User: The target is an HTH domain-containing protein from Clostridioides difficile.

Target sequence: MNKRQENLLTTLLLKEEFINVNKIANDFECSERTIRNDCKYIDEWLSTFCNAYIKRKPNIGIKFSGDGTDKILVNQKLRGEVKRVNSELHKQVEILNLLLCNNKNLLNF

Starting minibinder: SQAEKIRTLRSLLRRIGKGLREYQRLMDALEKDPEDDVVFLKTKKTYFETSGLINKFIAVANSQ

Predicted structure:
């Protein structure tokens, strides 16, 4: 599962209501087709270990559909990589700081 | 224009700062209660949002 697909699933788990696919596509800066394909992949991935799925409601949007056991299993699968995620963020901040130091005149505070 | 670029970069930097503070708060909370799935999901969402803002800042800063 790629970074965009993980972000999509995380968003649906937090929201717990239908979200319009057009809104998601705009927020993620990709096409609605891409979001629908991601949902198809996420459904296949979920089916390998639980009964959860992404529910579609035409003209309304998409929502995570699963019980408490499904949510526990999904969260266990997602909990890998916390140290890697933190390391990636620290690296991005270092790049940001270098840009600020090298371009002080550009961002005169 | 350069003025617009600077305004965009300043706006992104403020949002990045807010996101980084929230991320640290959530990581601290997660350390105290590692099994809190709501805090865990919020931490991941905050990471995705803040990481995206940093990438956008870098892209704008490097543009013409």

Reply: Every structure and binding effect discussed here is predicted by computation, not measured.

User: With the starting binder as the baseline, what does F48Y do?

Reply: Phe48, on the binder's second helix, rests against target Lys3, Glu6 and Asn7. The variant scores about level with the baseline and is not kept. Tyrosine preserves those contacts and adds a hydrogen bond to Glu6, apparently for little gain.

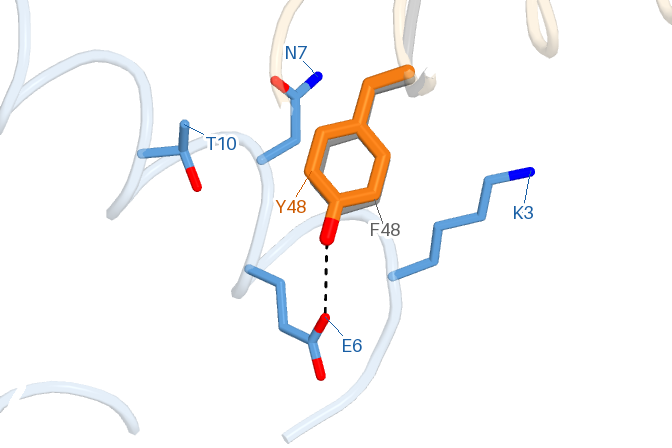
F48Y is shown with the old side chain gray, the new one orange, and target Lys3, Glu6 and Asn7 blue. Here and below, any dashes link polar atoms that lie close in one sampled model; some don't hold up in repeat predictions, and the text doesn't count them.

User: What about R10K/P34N/Y47Q/F48R?

Reply: Binder Arg10, in the first helix, touches target Phe109, and loop residue Pro34 makes a backbone hydrogen bond to target Arg79. Beside Phe48, binder Tyr47 hydrogen-bonds to target Lys3 and Glu88 and contacts Val85 and Leu89. The predicted effect is strongly negative. No reliable bound arrangement emerges, perhaps because two neighboring aromatic rings disappear together.

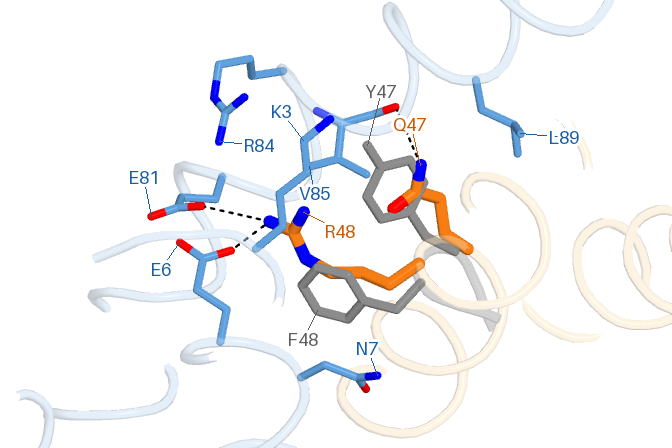
F48R and Y47Q appear with target Lys3, Glu6, Val85 and Leu89.

User: And L41H alone?

Reply: The binder's second-helix Leu41 nestles against target Thr10, Leu13 and Leu14. This variant scores far below the baseline and cannot be placed with confidence. Polar histidine probably suits this largely hydrophobic patch poorly.

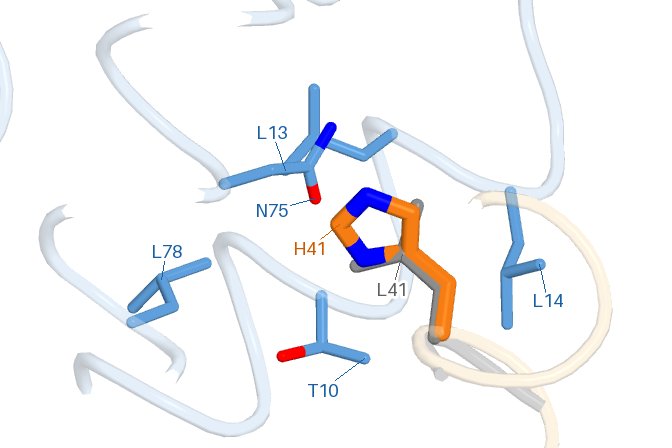
L41H is overlaid on the baseline's pose near target Thr10, Leu13 and Leu14.

User: How does K45R/F48H/N55H fare?

Reply: On either side of Phe48, binder Lys45 hydrogen-bonds to target Asn7 and Thr11 and touches Leu14, while binder Asn55 hydrogen-bonds to target Gln92. The variant is a poorer predicted binder. Arg45 retains only Leu14, His48 loses target Glu6, and His55 merely grazes Gln92, which also loses its bond to the backbone of binder Ser51. That loosening around Gln92 may contribute.

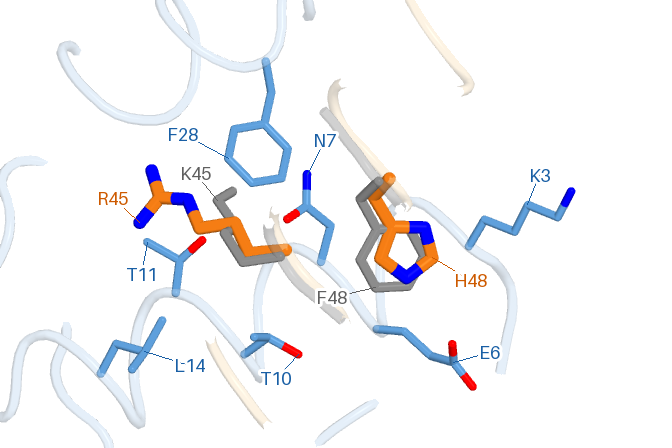
K45R and F48H are drawn with target Glu6, Asn7, Thr11 and Leu14.

User: What happens with D36S?

Reply: Asp36, in the binder's loop, hardly reaches target Arg79. The predicted effect is neutral, so the baseline stands. Ser36 gains a backbone hydrogen bond to Arg79, and binder Arg10 gains one to the backbone of target Asn105, without evident benefit.

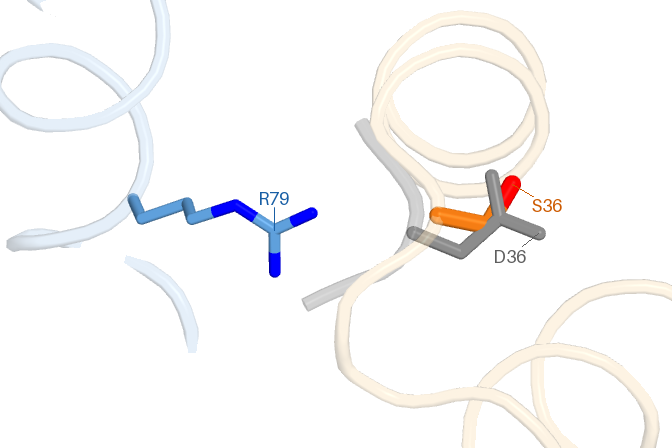
D36S is shown beside target Arg79.

User: And L9Y/Y23R/F40M/F48M?

Reply: In the binder's first helix, Leu9 touches target Leu106, and Tyr23 hydrogen-bonds to target Asn86 and contacts Leu89. In the second, Phe40 meets target Leu78 and Arg79, and Phe48 meets target Lys3, Glu6 and Asn7. The variant scores below the baseline. Tyr9 keeps its partner and Met40 adds target Asn75 and Val82, but Arg23 loses the Asn86 bond and Met48 loses Lys3. The losses may outweigh the added packing.

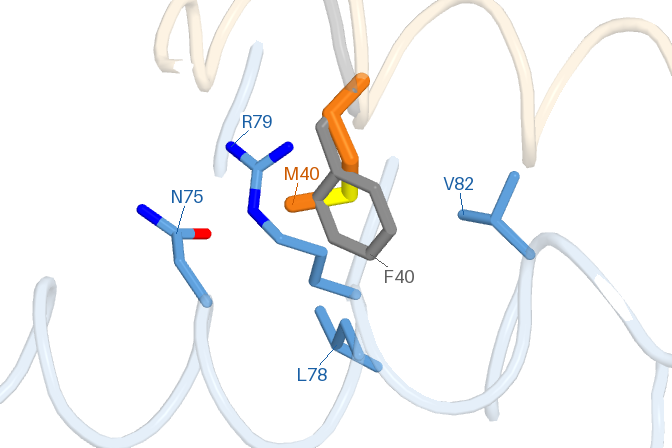
F40M appears among target Asn75, Leu78, Arg79 and Val82.

User: What does E35Q/L41H/F48M do?

Reply: Binder loop residue Glu35 brushes target Arg79, while Leu41 and Phe48 cover the target's first helix. This is a much poorer predicted binder, with no dependable placement. L41H was similarly damaging alone and could account for it.

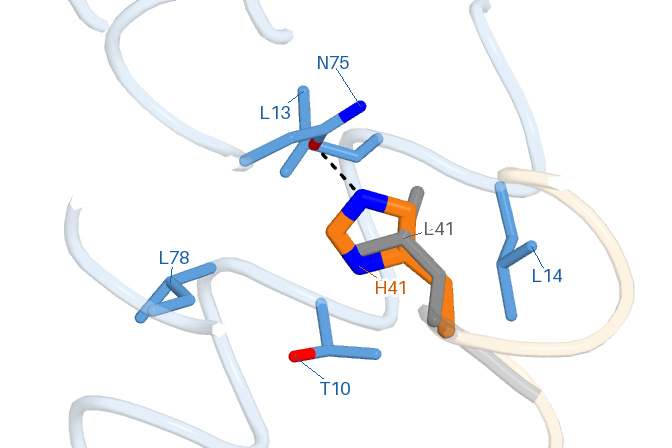
L41H is pictured with target Thr10, Leu13 and Leu14.

User: What about F40M by itself?

Reply: Binder Phe40 lies against target Leu78 and Arg79. The variant scores far above the baseline and replaces it. Met40 keeps both contacts and adds target Asn75 and Val82, while binder Lys44 settles against target Leu78 and Val82. Flexible methionine probably follows this surface better than a rigid ring, a benefit that its companion replacements apparently masked earlier.

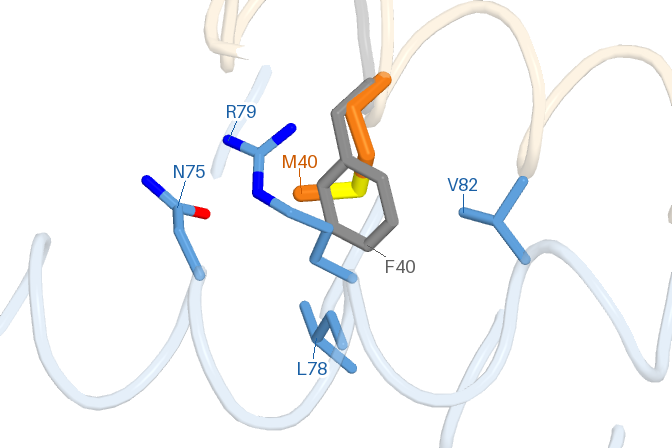
F40M is drawn with target Asn75, Leu78, Arg79 and Val82.

User: From that baseline, how does L20Y/L30F/K42T/K44R do?

Reply: In the binder's first helix, Leu20 contacts target Leu89 and Val93, and Leu30 skims target Arg79 and Val82. In the second, Lys42 touches target Leu14, and Lys44 adds a salt bridge with target Glu6 to its packing. The predicted effect is strongly negative, and the binding position becomes uncertain. Crowding by Tyr20 is one possibility, but no replacement is isolated.

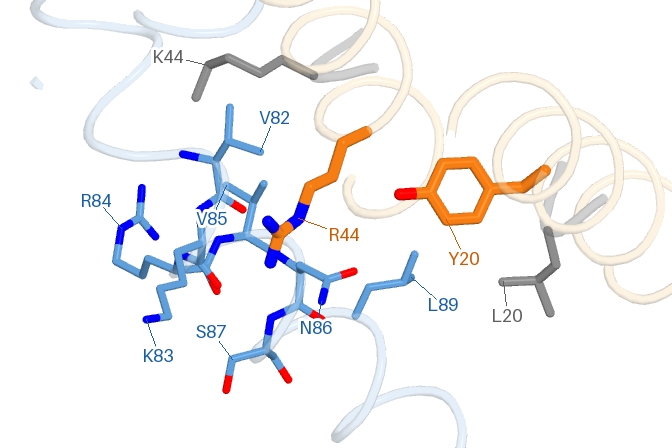
K44R and L20Y are overlaid on the baseline's pose near target Val82, Val85 and Leu89.

User: And M27Y/L30F/K45L/F48H?

Reply: The binder's first-helix Met27 touches target Val82 and Asn86, while Leu30 makes only glancing contact. Binder Lys45 bonds to target Asn7 and Thr11 and touches Leu14, and Phe48 covers target Lys3, Glu6 and Asn7. This is a better predicted binder and becomes the baseline. Phe30 now presses against target Arg79 and Val82, Tyr27 and His48 retain their predecessors' partners, and Leu45 keeps only Leu14. Fuller packing may explain the gain, and the Lys45 hydrogen bonds appear dispensable here.

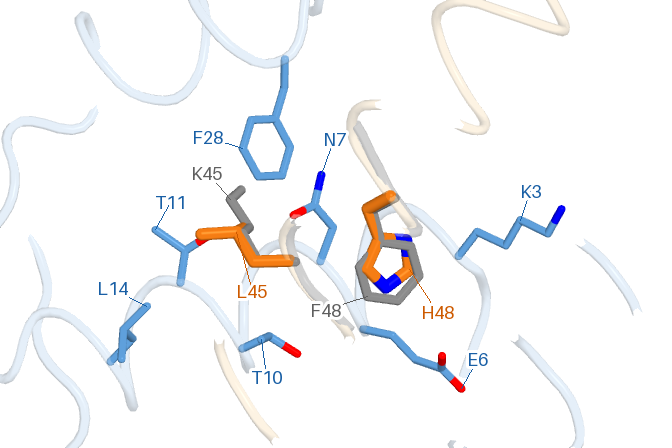
F48H and K45L appear with target Lys3, Glu6, Asn7 and Leu14.

User: What comes of E35D/M40Y/N55K?

Reply: Binder Glu35 grazes target Arg79, Met40 spans target Asn75, Leu78, Arg79 and Val82, and Asn55 bonds to target Gln92. The variant scores far below the baseline. Asp35 changes little, but Tyr40 loses Asn75 and Leu78, Lys55 loses the hydrogen bond, and binder Lys44 loses its packing. Restoring a ring at position 40 plausibly disrupts the surrounding fit.

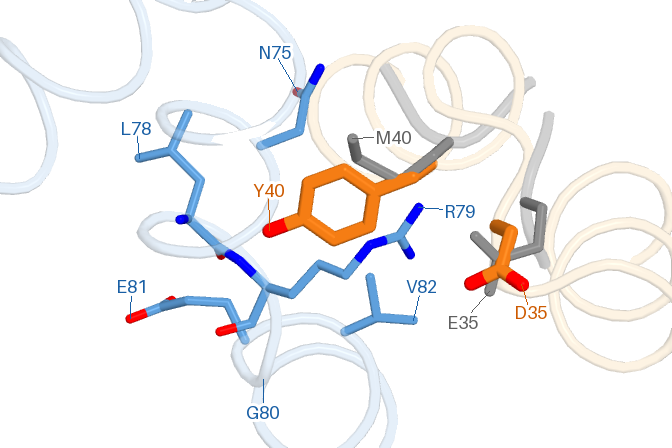
M40Y and E35D are shown with target Asn75, Leu78, Arg79 and Val82.

User: How about L9F/L20V/L41V/N55S?

Reply: These binder leucines touch, respectively, target Leu106, the Leu89/Val93 pair and the Thr10/Leu13/Leu14 patch, while Asn55 bonds to target Gln92. The result is a much poorer predicted binder. Phe9 adds target Phe109, but Val20 scarcely reaches Val93, Val41 loses Leu13, and Ser55 has no lasting contact. The shorter side chains probably cannot span the interface.

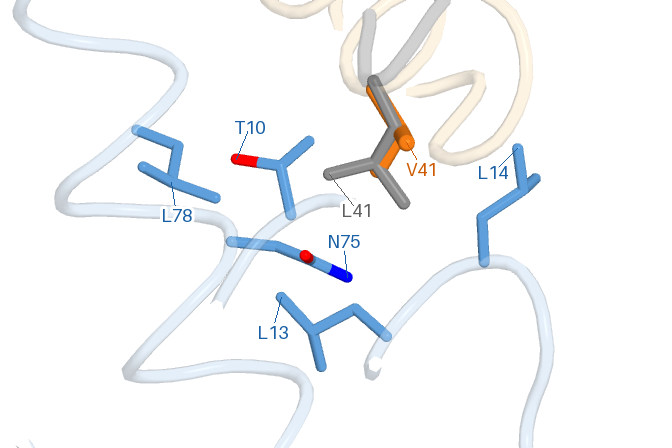
L41V is drawn beside target Thr10, Leu13 and Leu14.

User: And R10L/Y27H/E35Q/L41F?

Reply: Binder Arg10 now bonds to the backbone of target Asn108, Tyr27 contacts target Val82 and Asn86, Glu35 skims target Arg79, and Leu41 occupies its usual patch. The predicted effect is strongly negative. Leu10 disengages, and binder His27 and Met40 both lose Val82, although Gln35 gains a backbone bond to Arg79. Phe41 additionally reaches target Asn75, but its bulk may displace its neighbors.

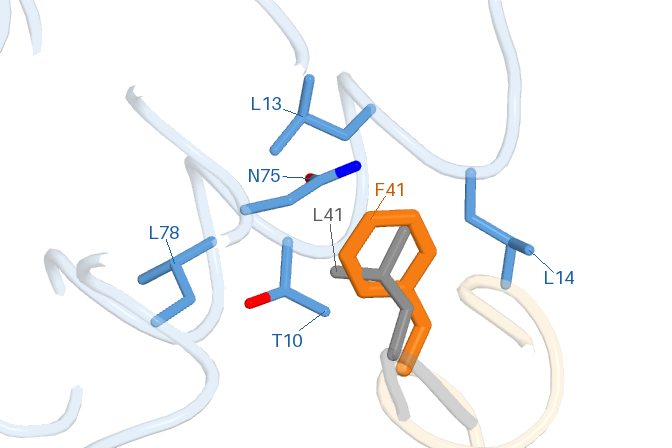
L41F appears with target Thr10, Leu13, Leu14 and Asn75.

User: What does K18E do?

Reply: Lys18, on the binder's first helix, has no persistent target contact. The variant scores about the same, leaving the baseline unchanged. Glutamate finds no partner either, which probably explains why reversing the charge matters little.

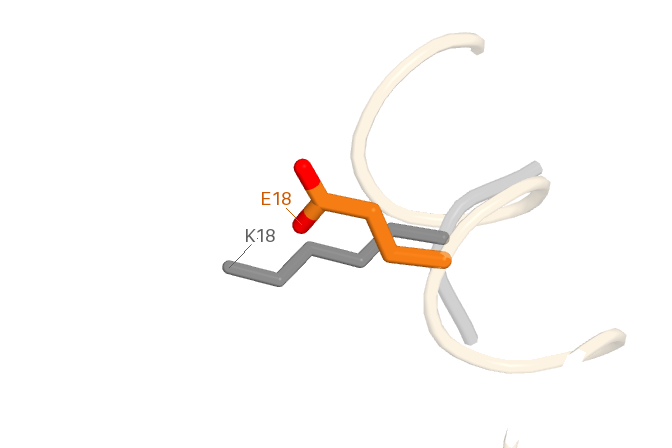
K18E is shown with no target residue near enough to draw.

User: What about R10L/L13I/K42E/Y47V?

Reply: Binder Arg10 bonds to target Asn108, first-helix Leu13 touches target Leu100, and Lys42 touches target Leu14. Binder Tyr47 bonds to target Lys3 and Glu88 while covering Val85 and Leu89. The variant scores far below the baseline. Without a trustworthy bound structure, contacts cannot explain this, though losing the Tyr47 ring or the Arg10 bond could matter.

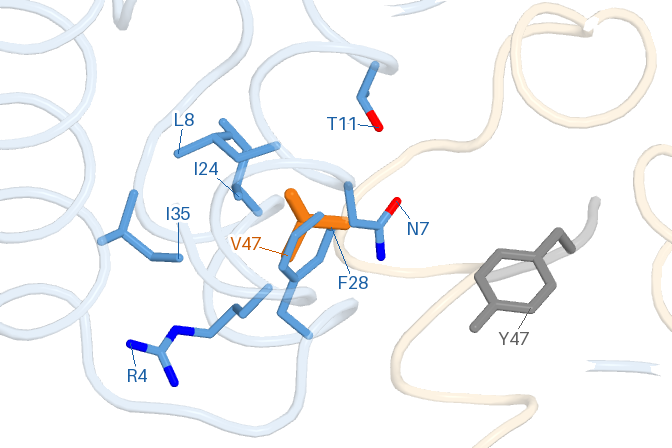
Y47V is overlaid on the baseline's pose, with target Arg4, Asn7, Leu8 and Thr11 drawn.

User: How does L13F/Y23F/K44L fare?

Reply: Binder Leu13 touches target Leu100, and Tyr23 bonds to target Asn86 and contacts Leu89. Binder Lys44 lies against target Leu78 and Val82, bonding to the Leu78 backbone. The predicted effect is positive, making this the baseline. Phe13 adds target Leu107, Phe23 adds target Val85, and Leu44 adds target Glu81 and Val85. Broader nonpolar packing seems to outweigh the lost hydrogen bonds, though no single replacement can take the credit.

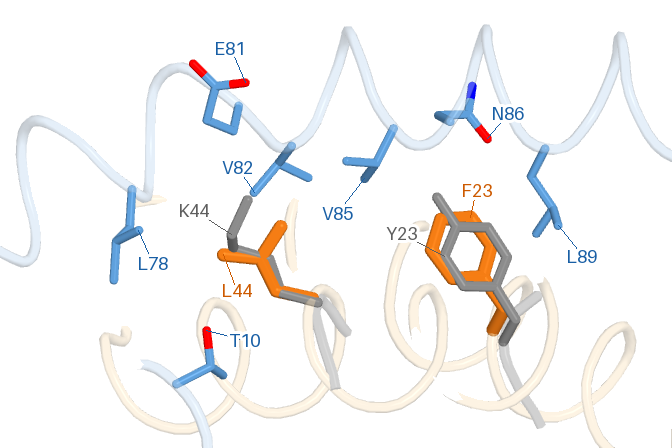
K44L and Y23F are pictured with target Leu78, Val82, Val85 and Asn86.

User: And L20F/F23I/L45M?

Reply: Binder Leu20 meets target Leu89 and Val93, Phe23 covers target Val85, Asn86 and Leu89, and Leu45 touches target Leu14. This is a far poorer predicted binder. Phe20 adds target His90 and Met45 keeps Leu14, but Ile23 retains only Leu89. Lost coverage at position 23 or crowding at 20 may be responsible.

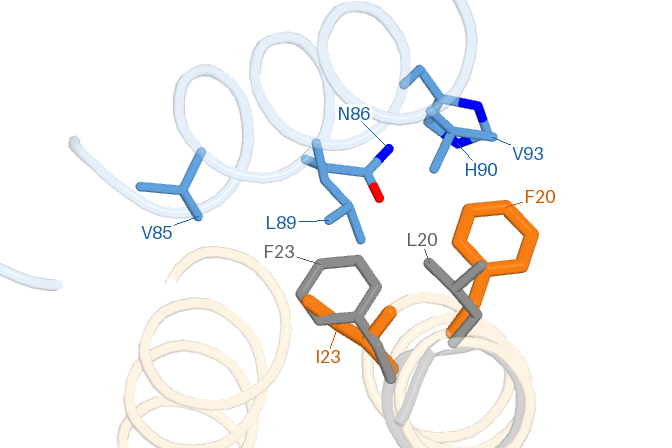
L20F and F23I appear with target Val85, Asn86, Leu89, His90 and Val93.

User: Which design is best overall?

Reply: The one carrying L13F/Y23F/M27Y/L30F/F40M/K44L/K45L/F48H, which scores far above the start and has a confidently predicted interface.

Its sequence: SQAEKIRTLRSLFRRIGKGLREFQRLYDAFEKDPEDDVVMLKTLLTYHETSGLINKFIAVANSQ

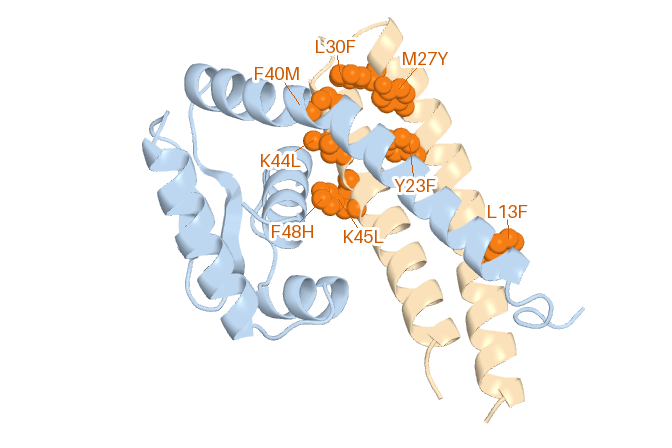
The final complex shows the target in pale blue, the binder in pale orange, and side chains differing from the start as orange spheres.

User: What does this target want from a binder?

Reply: The predictions favor broad, well-fitted nonpolar packing from both binder helices. Single replacements give the clearest evidence: flexible Met40 against target Asn75, Leu78, Arg79 and Val82, and Leu41 against target Thr10, Leu13 and Leu14. Grouped replacements support aromatic rings at binder positions 13, 23, 27 and 30, and leucines at 44 and 45.

They also favor keeping binder Leu20 against target Leu89 and Val93, Tyr47 over target Val85 and Leu89, Arg10 bonded to the target's backbone, and Asn55 bonded to target Gln92, though these were only changed in combinations. They disfavor histidine at binder position 41 and rings at 40, and more tentatively anything larger or smaller than leucine at 20 or 41. Extra hydrogen bonds alone bring no clear predicted gain.